Interface mutations in a minibinder against isochorismatase

Target, an isochorismatase from Pseudomonadota (possibly a single domain): MKIEKDAATLLVIDMQPKVLHPVPGHEAILANCAWLVELAEDLDVPVMFSSHYPRGLGPVSTRLLEQSPDASVLEKVHFSCVEAECLPDSDGSEQWILCGIEAHACVMLTALDLARAGKQVFVVADAIGSRSADDKALALQRMVQAGVTVVSREMVFFELLRRAGTPEFKACAGKYLQ

Starting binder, 78 residues: GKFSDLDDEEIEILNFYLSLFTRNFAAETDTGSEENIAYAESLIEDMENLIEVARAHGMTEQAEELAELIEELRRKLQ

Predicted structure:
Amino acid sequence: MKIEKDAATLLVIDMQPKVLHPVPGHEAILANCAWLVELAEDLDVPVMFSSHYPRGLGPVSTRLLEQSPDASVLEKVHFSCVEAECLPDSDGSEQWILCGIEAHACVMLTALDLARAGKQVFVVADAIGSRSADDKALALQRMVQAGVTVVSREMVFFELLRRAGTPEFKACAGKYLQ
Amino acid sequence: GKFSDLDDEEIEILNFYLSLFTRNFAAETDTGSEENIAYAESLIEDMENLIEVARAHGMTEQAEELAELIEELRRKLQ
Repeated sequence: MKIEKDAATLLVIDMQPKVLHPVPGHEAILANCAWLVELAEDLDVPVMFSSHYPRGLGPVSTRLLEQSPDASVLEKVHFSCVEAECLPDSDGSEQWILCGIEAHACVMLTALDLARAGKQVFVVADAIGSRSADDKALALQRMVQAGVTVVSREMVFFELLRRAGTPEFKACAGKYLQ
Repeated sequence: GKFSDLDDEEIEILNFYLSLFTRNFAAETDTGSEENIAYAESLIEDMENLIEVARAHGMTEQAEELAELIEELRRKLQ
């Protein structure tokens, strides 16, 4: 099943600088999350952020928040956003595109719970990370076993755009494709 | 203070995360960049603030563990 622009929501999980800094490749992960947020905004795909324990761990990246100023920023201390019951209006979104940190913790547990709830879940492998590469690799295997679809950020682009030569494609291609 | 309104459970949660990030930094992170040094200094500042709150709550073991982590991190930054 492909990502459908009118059915999808982008959920950016726990991209807080305090939590992100220990993750190898954190600059690239932040850049790829920012790339996804900007793409979603350009294509009118809803964006939501989660933040884990922001009273202690600080806020979501200002860079990301400024790209999507109207997006909800949802607070939690559960690892899964679903167990935290912090996702509003969940029956309105059929497809969930996940990025953020950590791949084996909040990302994976949210993905597993969404899949169990009957949602189509797409995890963006080049926009997630963990402190351990082995934990990320195991998390991806676990999510695939649960029916989560693994994608790259460019797969998201092509699935949302569908066709070369459209006005949307012309507006986006030079910005997002290298 | 920064963490002055945390309850005991919240203090324990924050103590866990600051300890985790500090031990990870000590084991894995190069001190050759300004960004890494600034991050380590932010951890020290947060741990110093949490020590004050932990002591006010009678959580002296947690405060002592954080103080040891601060000293370890400062040695790495030398």

The site comprises target residues P17, K18, V19, H21 and P22, the stretch around H52, Y53, R55, G56 and L57, and also F79 and R131. The binder meets it with its N-terminal loop and first two helices. All structures and outcomes here come from prediction, and none from an assay. Each candidate is compared with the parent, the best design so far, and mutated positions always belong to the binder.

1. The mutations are E to D at position 10, I to M at 13, F to L at 21 and M to K at 59. E10 contacts target Y53 and R55, I13 lies against Y53, F21 covers target K18, V19 and P22, and M59 has no stable contact. The candidate comes out far behind in the prediction. L21 reaches only K18 and binder Y39 leaves P22, suggesting poorer coverage of this nonpolar patch.

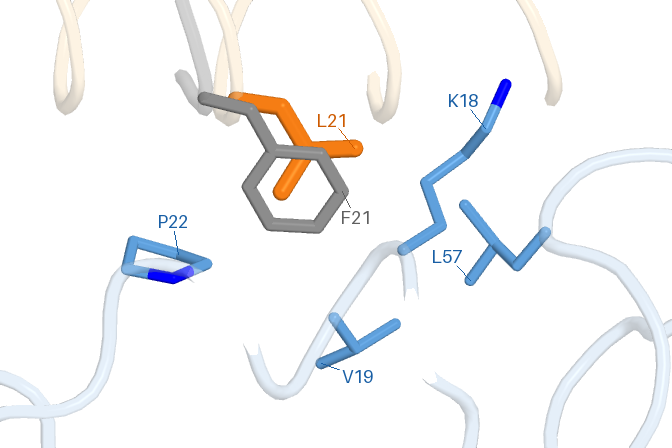
F to L at position 21 near target K18, V19 and P22, with the old side chain gray, the new orange and target residues blue. The close-ups each come from a single predicted structure, whose polar contacts are dashed; the text goes by what most predictions agree on, which may be fewer bonds.

2. I to M at position 13, on target Y53, accompanies E to Q at 35, an acid near target E27. Predicted affinity is much lower. Q35 hydrogen-bonds to E27, but binder F21 leaves P22 and binder S42 loses its bond to K18. M13, shared with candidate 1, may be responsible, although it still touches Y53.

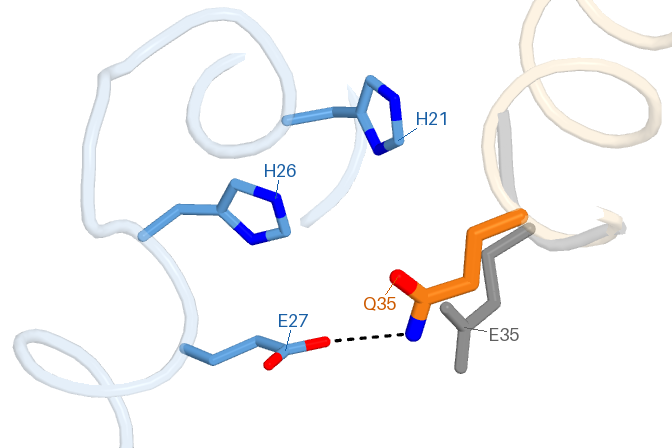
E to Q at position 35, with target H21, H26 and E27.

3. Y to M at position 17 and N to T at 36 replace hydrogen-bonding partners of target H52 and H21, respectively; Y17 also rests on H52 and L57. The pair is predicted to impair binding severely. No reliable complex emerges, perhaps because methionine lacks the hydroxyl and threonine the reach.

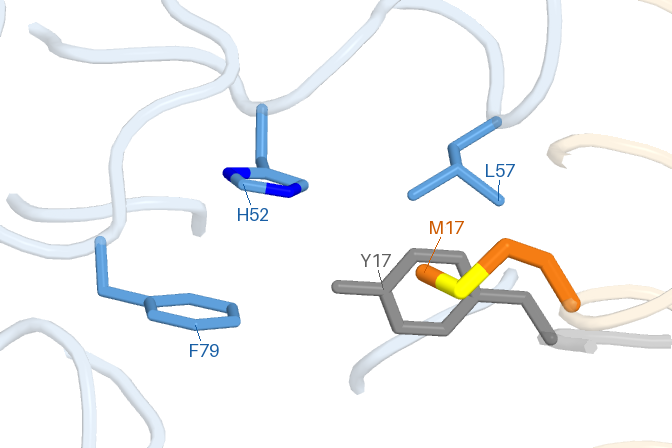
Y to M at position 17, with target H52, L57 and F79.

4. This candidate has N to F at position 24, E to N at 35, N to S at 36 and Y to H at 39. N24 grazes target P22 and R131, E35 neighbours E27, N36 bonds to H21, and Y39 bonds to the K18 backbone while covering K18, H21 and P22. It is a far poorer predicted binder. Its placement is uncertain, plausibly from weakened anchoring around H21.

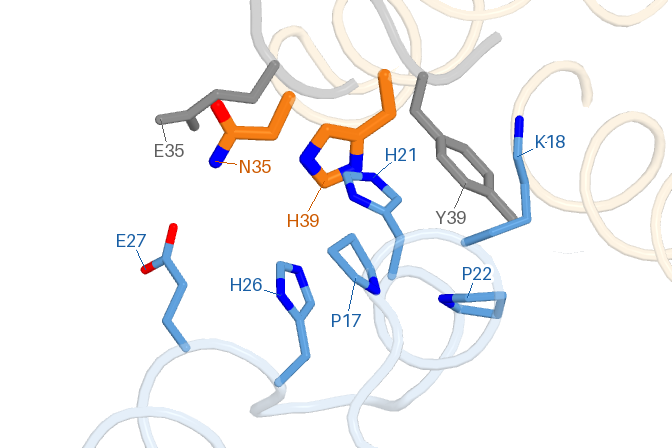
Y to H at 39 and E to N at 35, overlaid on the parent's pose near target K18, H21 and E27.

5. E to D at position 10 shortens the partner of target Y53 and R55. It comes with N to H at 24, bordering target P22 and R131, and with N to H at 15 and E to H at 28, neither in steady contact. Predicted affinity is essentially unchanged, and the parent stays. D10 keeps its interactions and H24 settles against P22 and R131, so the shorter acid appears adequate.

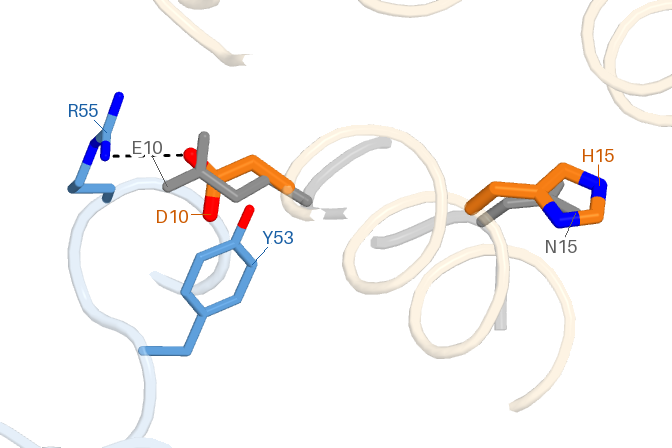
E to D at 10 and N to H at 15, with target Y53 and R55.

6. The mutations are L to K at position 6, I to A at 13, S to G at 42 and L to Q at 43. L6 brushes target Y53 and R55, I13 packs against Y53, S42 bonds to K18, and L43 skirts K18. A much weaker binder is expected. The model finds no dependable pose; alanine offers less surface, and glycine may loosen helix 2.

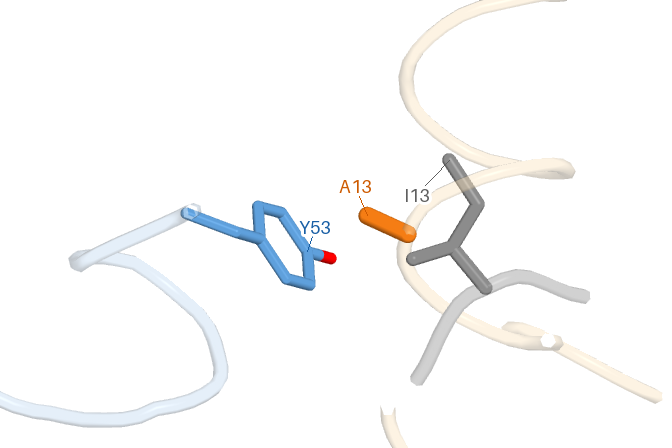
I to A at position 13, with target Y53.

7. F to N at position 3 and L to K at 6 alter loop residues lightly touching target R55 and, respectively, G56 and Y53. The candidate falls well behind in the prediction. Neither replacement holds a contact, and binder D5 and S42 lose their salt bridge to R55 and bond to K18. The nonpolar residues probably help position the loop.

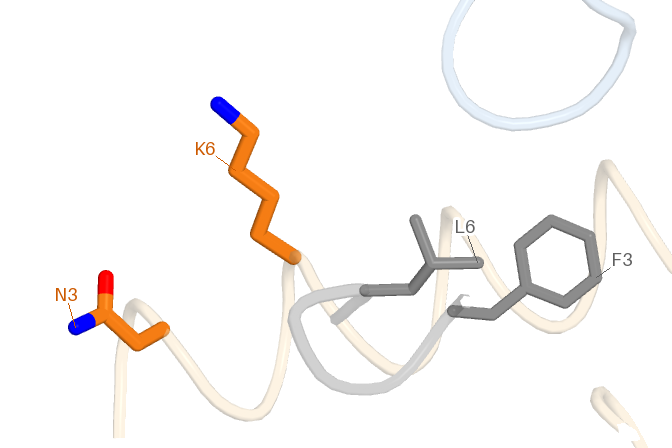
F to N at 3 and L to K at 6, with the parent overlaid on the new pose.

8. F to M at position 3 and I to V at 13, beside target R55 and Y53, join N to V at 36 and Y to A at 39, both contacting H21. Predicted affinity drops sharply. The docking is unreliable, possibly because neither V36 nor A39 has a hydrogen-bonding side chain.

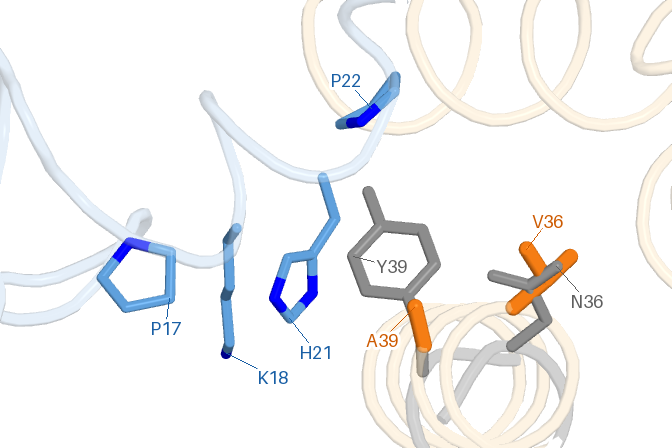
Y to A at 39 and N to V at 36, with target K18, H21 and P22.

9. Here F to M at position 3 comes with D to P at 5, both by target R55, Y to F at 17, against H52, and Y to N at 39, against K18. These are predicted to impair binding greatly. No convincing complex forms, and the missing charge and tyrosine hydroxyls may all contribute.

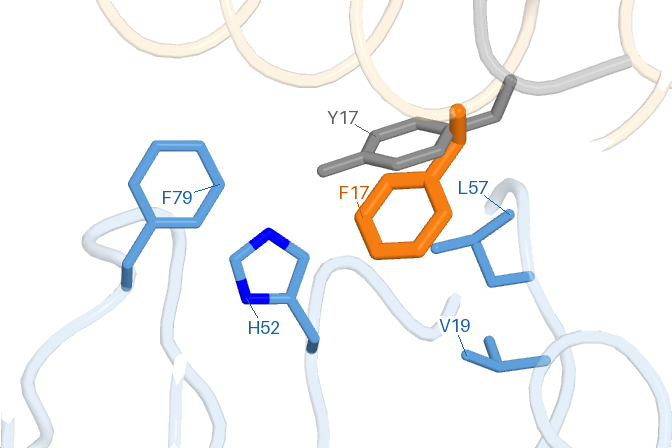
Y to F at position 17, with target H52, L57 and F79.

10. F to L at position 3, at the edge of target R55 and G56, accompanies D to S at 46, which forms a salt bridge with K18. The result is a much poorer predicted binder. S46 hydrogen-bonds to K18, but the D5 salt bridge and S42 bond disappear. Serine may be an inadequate substitute for a countercharge.

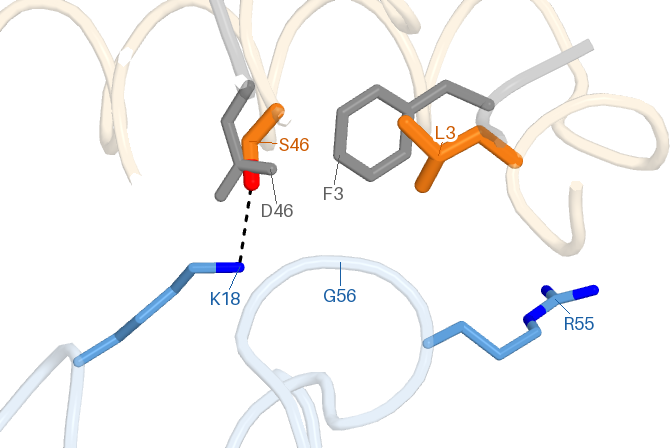
D to S at 46 and F to L at 3, with target K18, R55 and G56.

11. L to F at position 6 and N to H at 24 change residues with only glancing contacts, to target Y53 and R55 and to P22 and R131, respectively. The candidate comes out ahead in the prediction and becomes the parent. F6 packs against R55 and G56, while H24 lies on P22 and R131 and bonds to the P22 backbone. Since H24 accompanied no gain in candidate 5, the flat ring of F6 is the likelier contributor, though neither is tested alone.

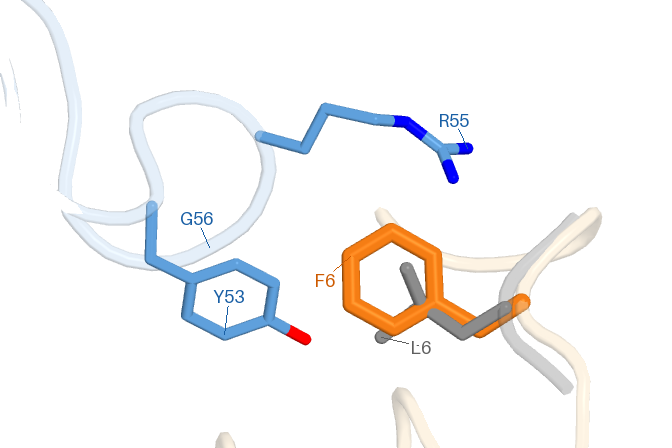
L to F at position 6, with target Y53, R55 and G56.

12. E to N at position 35, now against target H21 and still near E27, is paired with L to D at 43, bordering K18. Predicted affinity is far lower. The binder cannot be placed reliably; the contacts offer little explanation, though aspartate could destabilize helix 2.

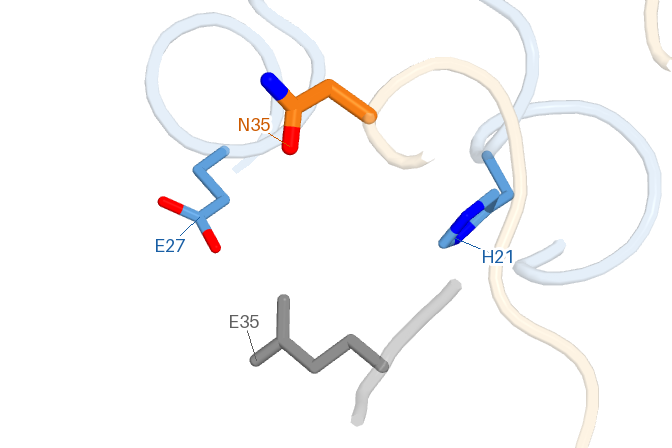
E to N at position 35, overlaid on the parent's pose near target H21 and E27.

13. The mutations are F to D at position 6, on target R55 and G56, I to L at 13, on Y53, H to F at 24, on P22 and R131, and L to K at 43, near K18. Binding is expected to be much weaker. No pose is trustworthy, perhaps because D6 lacks a ring and K43 repels K18.

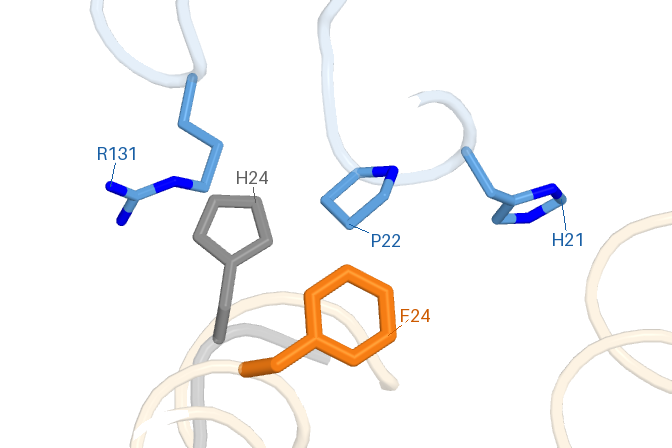
H to F at position 24, overlaid on the parent's pose near target P22 and R131.

14. D to G at position 5, F to Y at 6 and E to W at 10 all alter partners of target R55, while Y to H at 39 alters one of K18, H21 and P22. The candidate trails far behind in the prediction. Its pose is unresolved, plausibly because R55 loses its acidic partners.

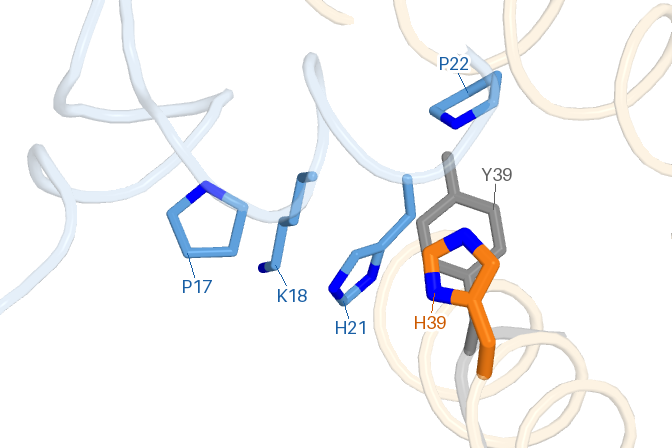
Y to H at position 39, with target K18, H21 and P22.

15. Helix 1 receives E to I at position 10, L to M at 14, Y to F at 17 and L to F at 20. The old residues contact target Y53 and R55, Y53 and G56, H52 and L57, and R131, respectively. Predicted affinity falls steeply. No dependable complex remains, suggesting that nonpolar surface cannot replace the salt bridge and hydroxyl.

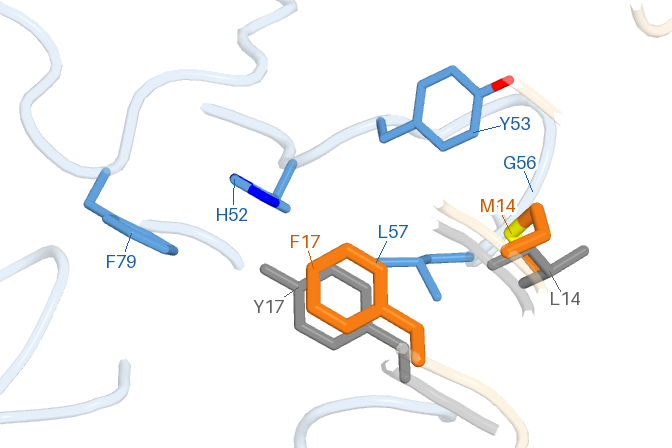
Y to F at 17 and L to M at 14, with target H52, Y53 and L57.

16. F to S at position 6 and E to L at 10, both on target R55, join I to M at 13, on Y53, and Y to S at 39, on K18, H21 and P22. This is a far poorer predicted binder. Placement is uncertain, probably reflecting the lost rings and charge.

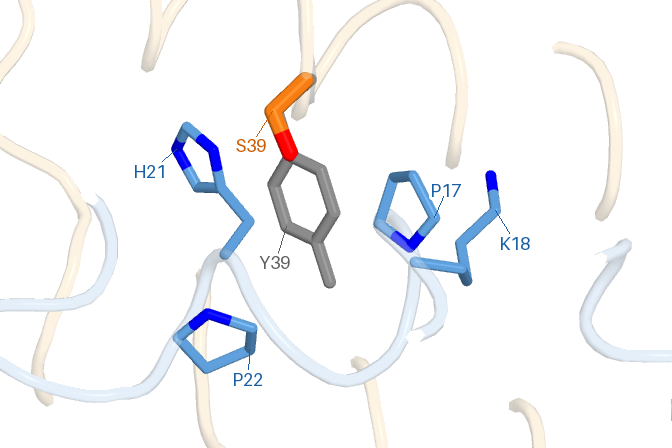
Y to S at position 39, overlaid on the parent's pose near target K18, H21 and P22.

17. The mutations are F to Y at position 6, on target R55 and G56, L to V at 14, on Y53 and G56, L to E at 20, on R131, and Y to W at 39, on K18, H21 and P22. They are predicted to impair binding heavily. With no reliable pose the cause is unclear, but retaining aromatic rings appears insufficient.

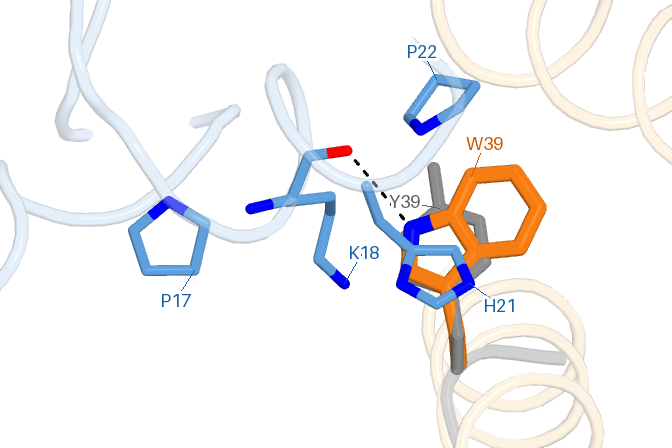
Y to W at position 39, with target K18, H21 and P22.

18. E to S at position 35, against target H21 and near E27, comes with N to H at 15, E to H at 28 and E to A at 61, none in steady contact. Predicted affinity is higher, and all four are kept. S35 only brushes H21 and removes the like charge beside E27. That relief may help, but it is not isolated, and other neutral replacements of E35 occur in losing combinations.

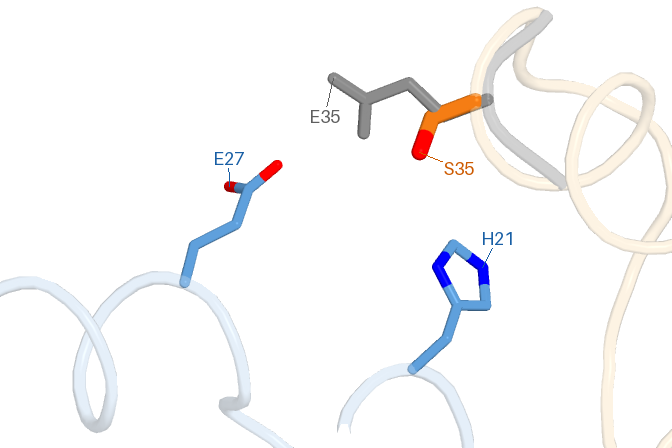
E to S at position 35, with target H21 and E27.

Candidate 18, which inherits F6 and H24 from candidate 11, is the best design, with a confidently modelled interface and much higher predicted affinity than the start.

Final binder: GKFSDFDDEEIEILHFYLSLFTRHFAAHTDTGSESNIAYAESLIEDMENLIEVARAHGMTAQAEELAELIEELRRKLQ

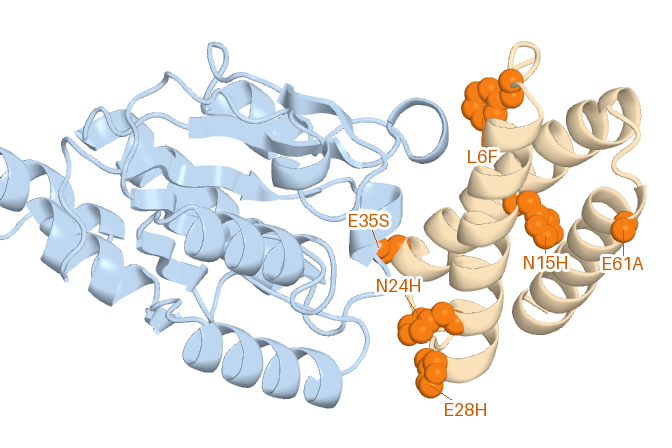
The final complex, with the target pale blue, the binder pale orange and side chains differing from the start as orange spheres.

The predictions favor acids at binder positions 5 and 10 for target R55, and at 46 for K18, supported by S42. They favor nonpolar packing by F6 on R55 and G56, I13 and L14 on Y53, L20 on R131, and F21 on K18, V19 and P22. Tyrosines at 17 and 39 combine packing with hydrogen bonds to target H52 and the K18 backbone, while binder N36 bonds to H21 and H24 covers P22 and R131.

A small neutral residue at 35 may suit the neighbourhood of target E27. Because mutations come in groups, individual preferences remain inferences, but the predictions argue against removing the salt-bridging acids, replacing either tyrosine, or putting polar or charged residues in place of the nonpolar ones at 3, 6 and 43.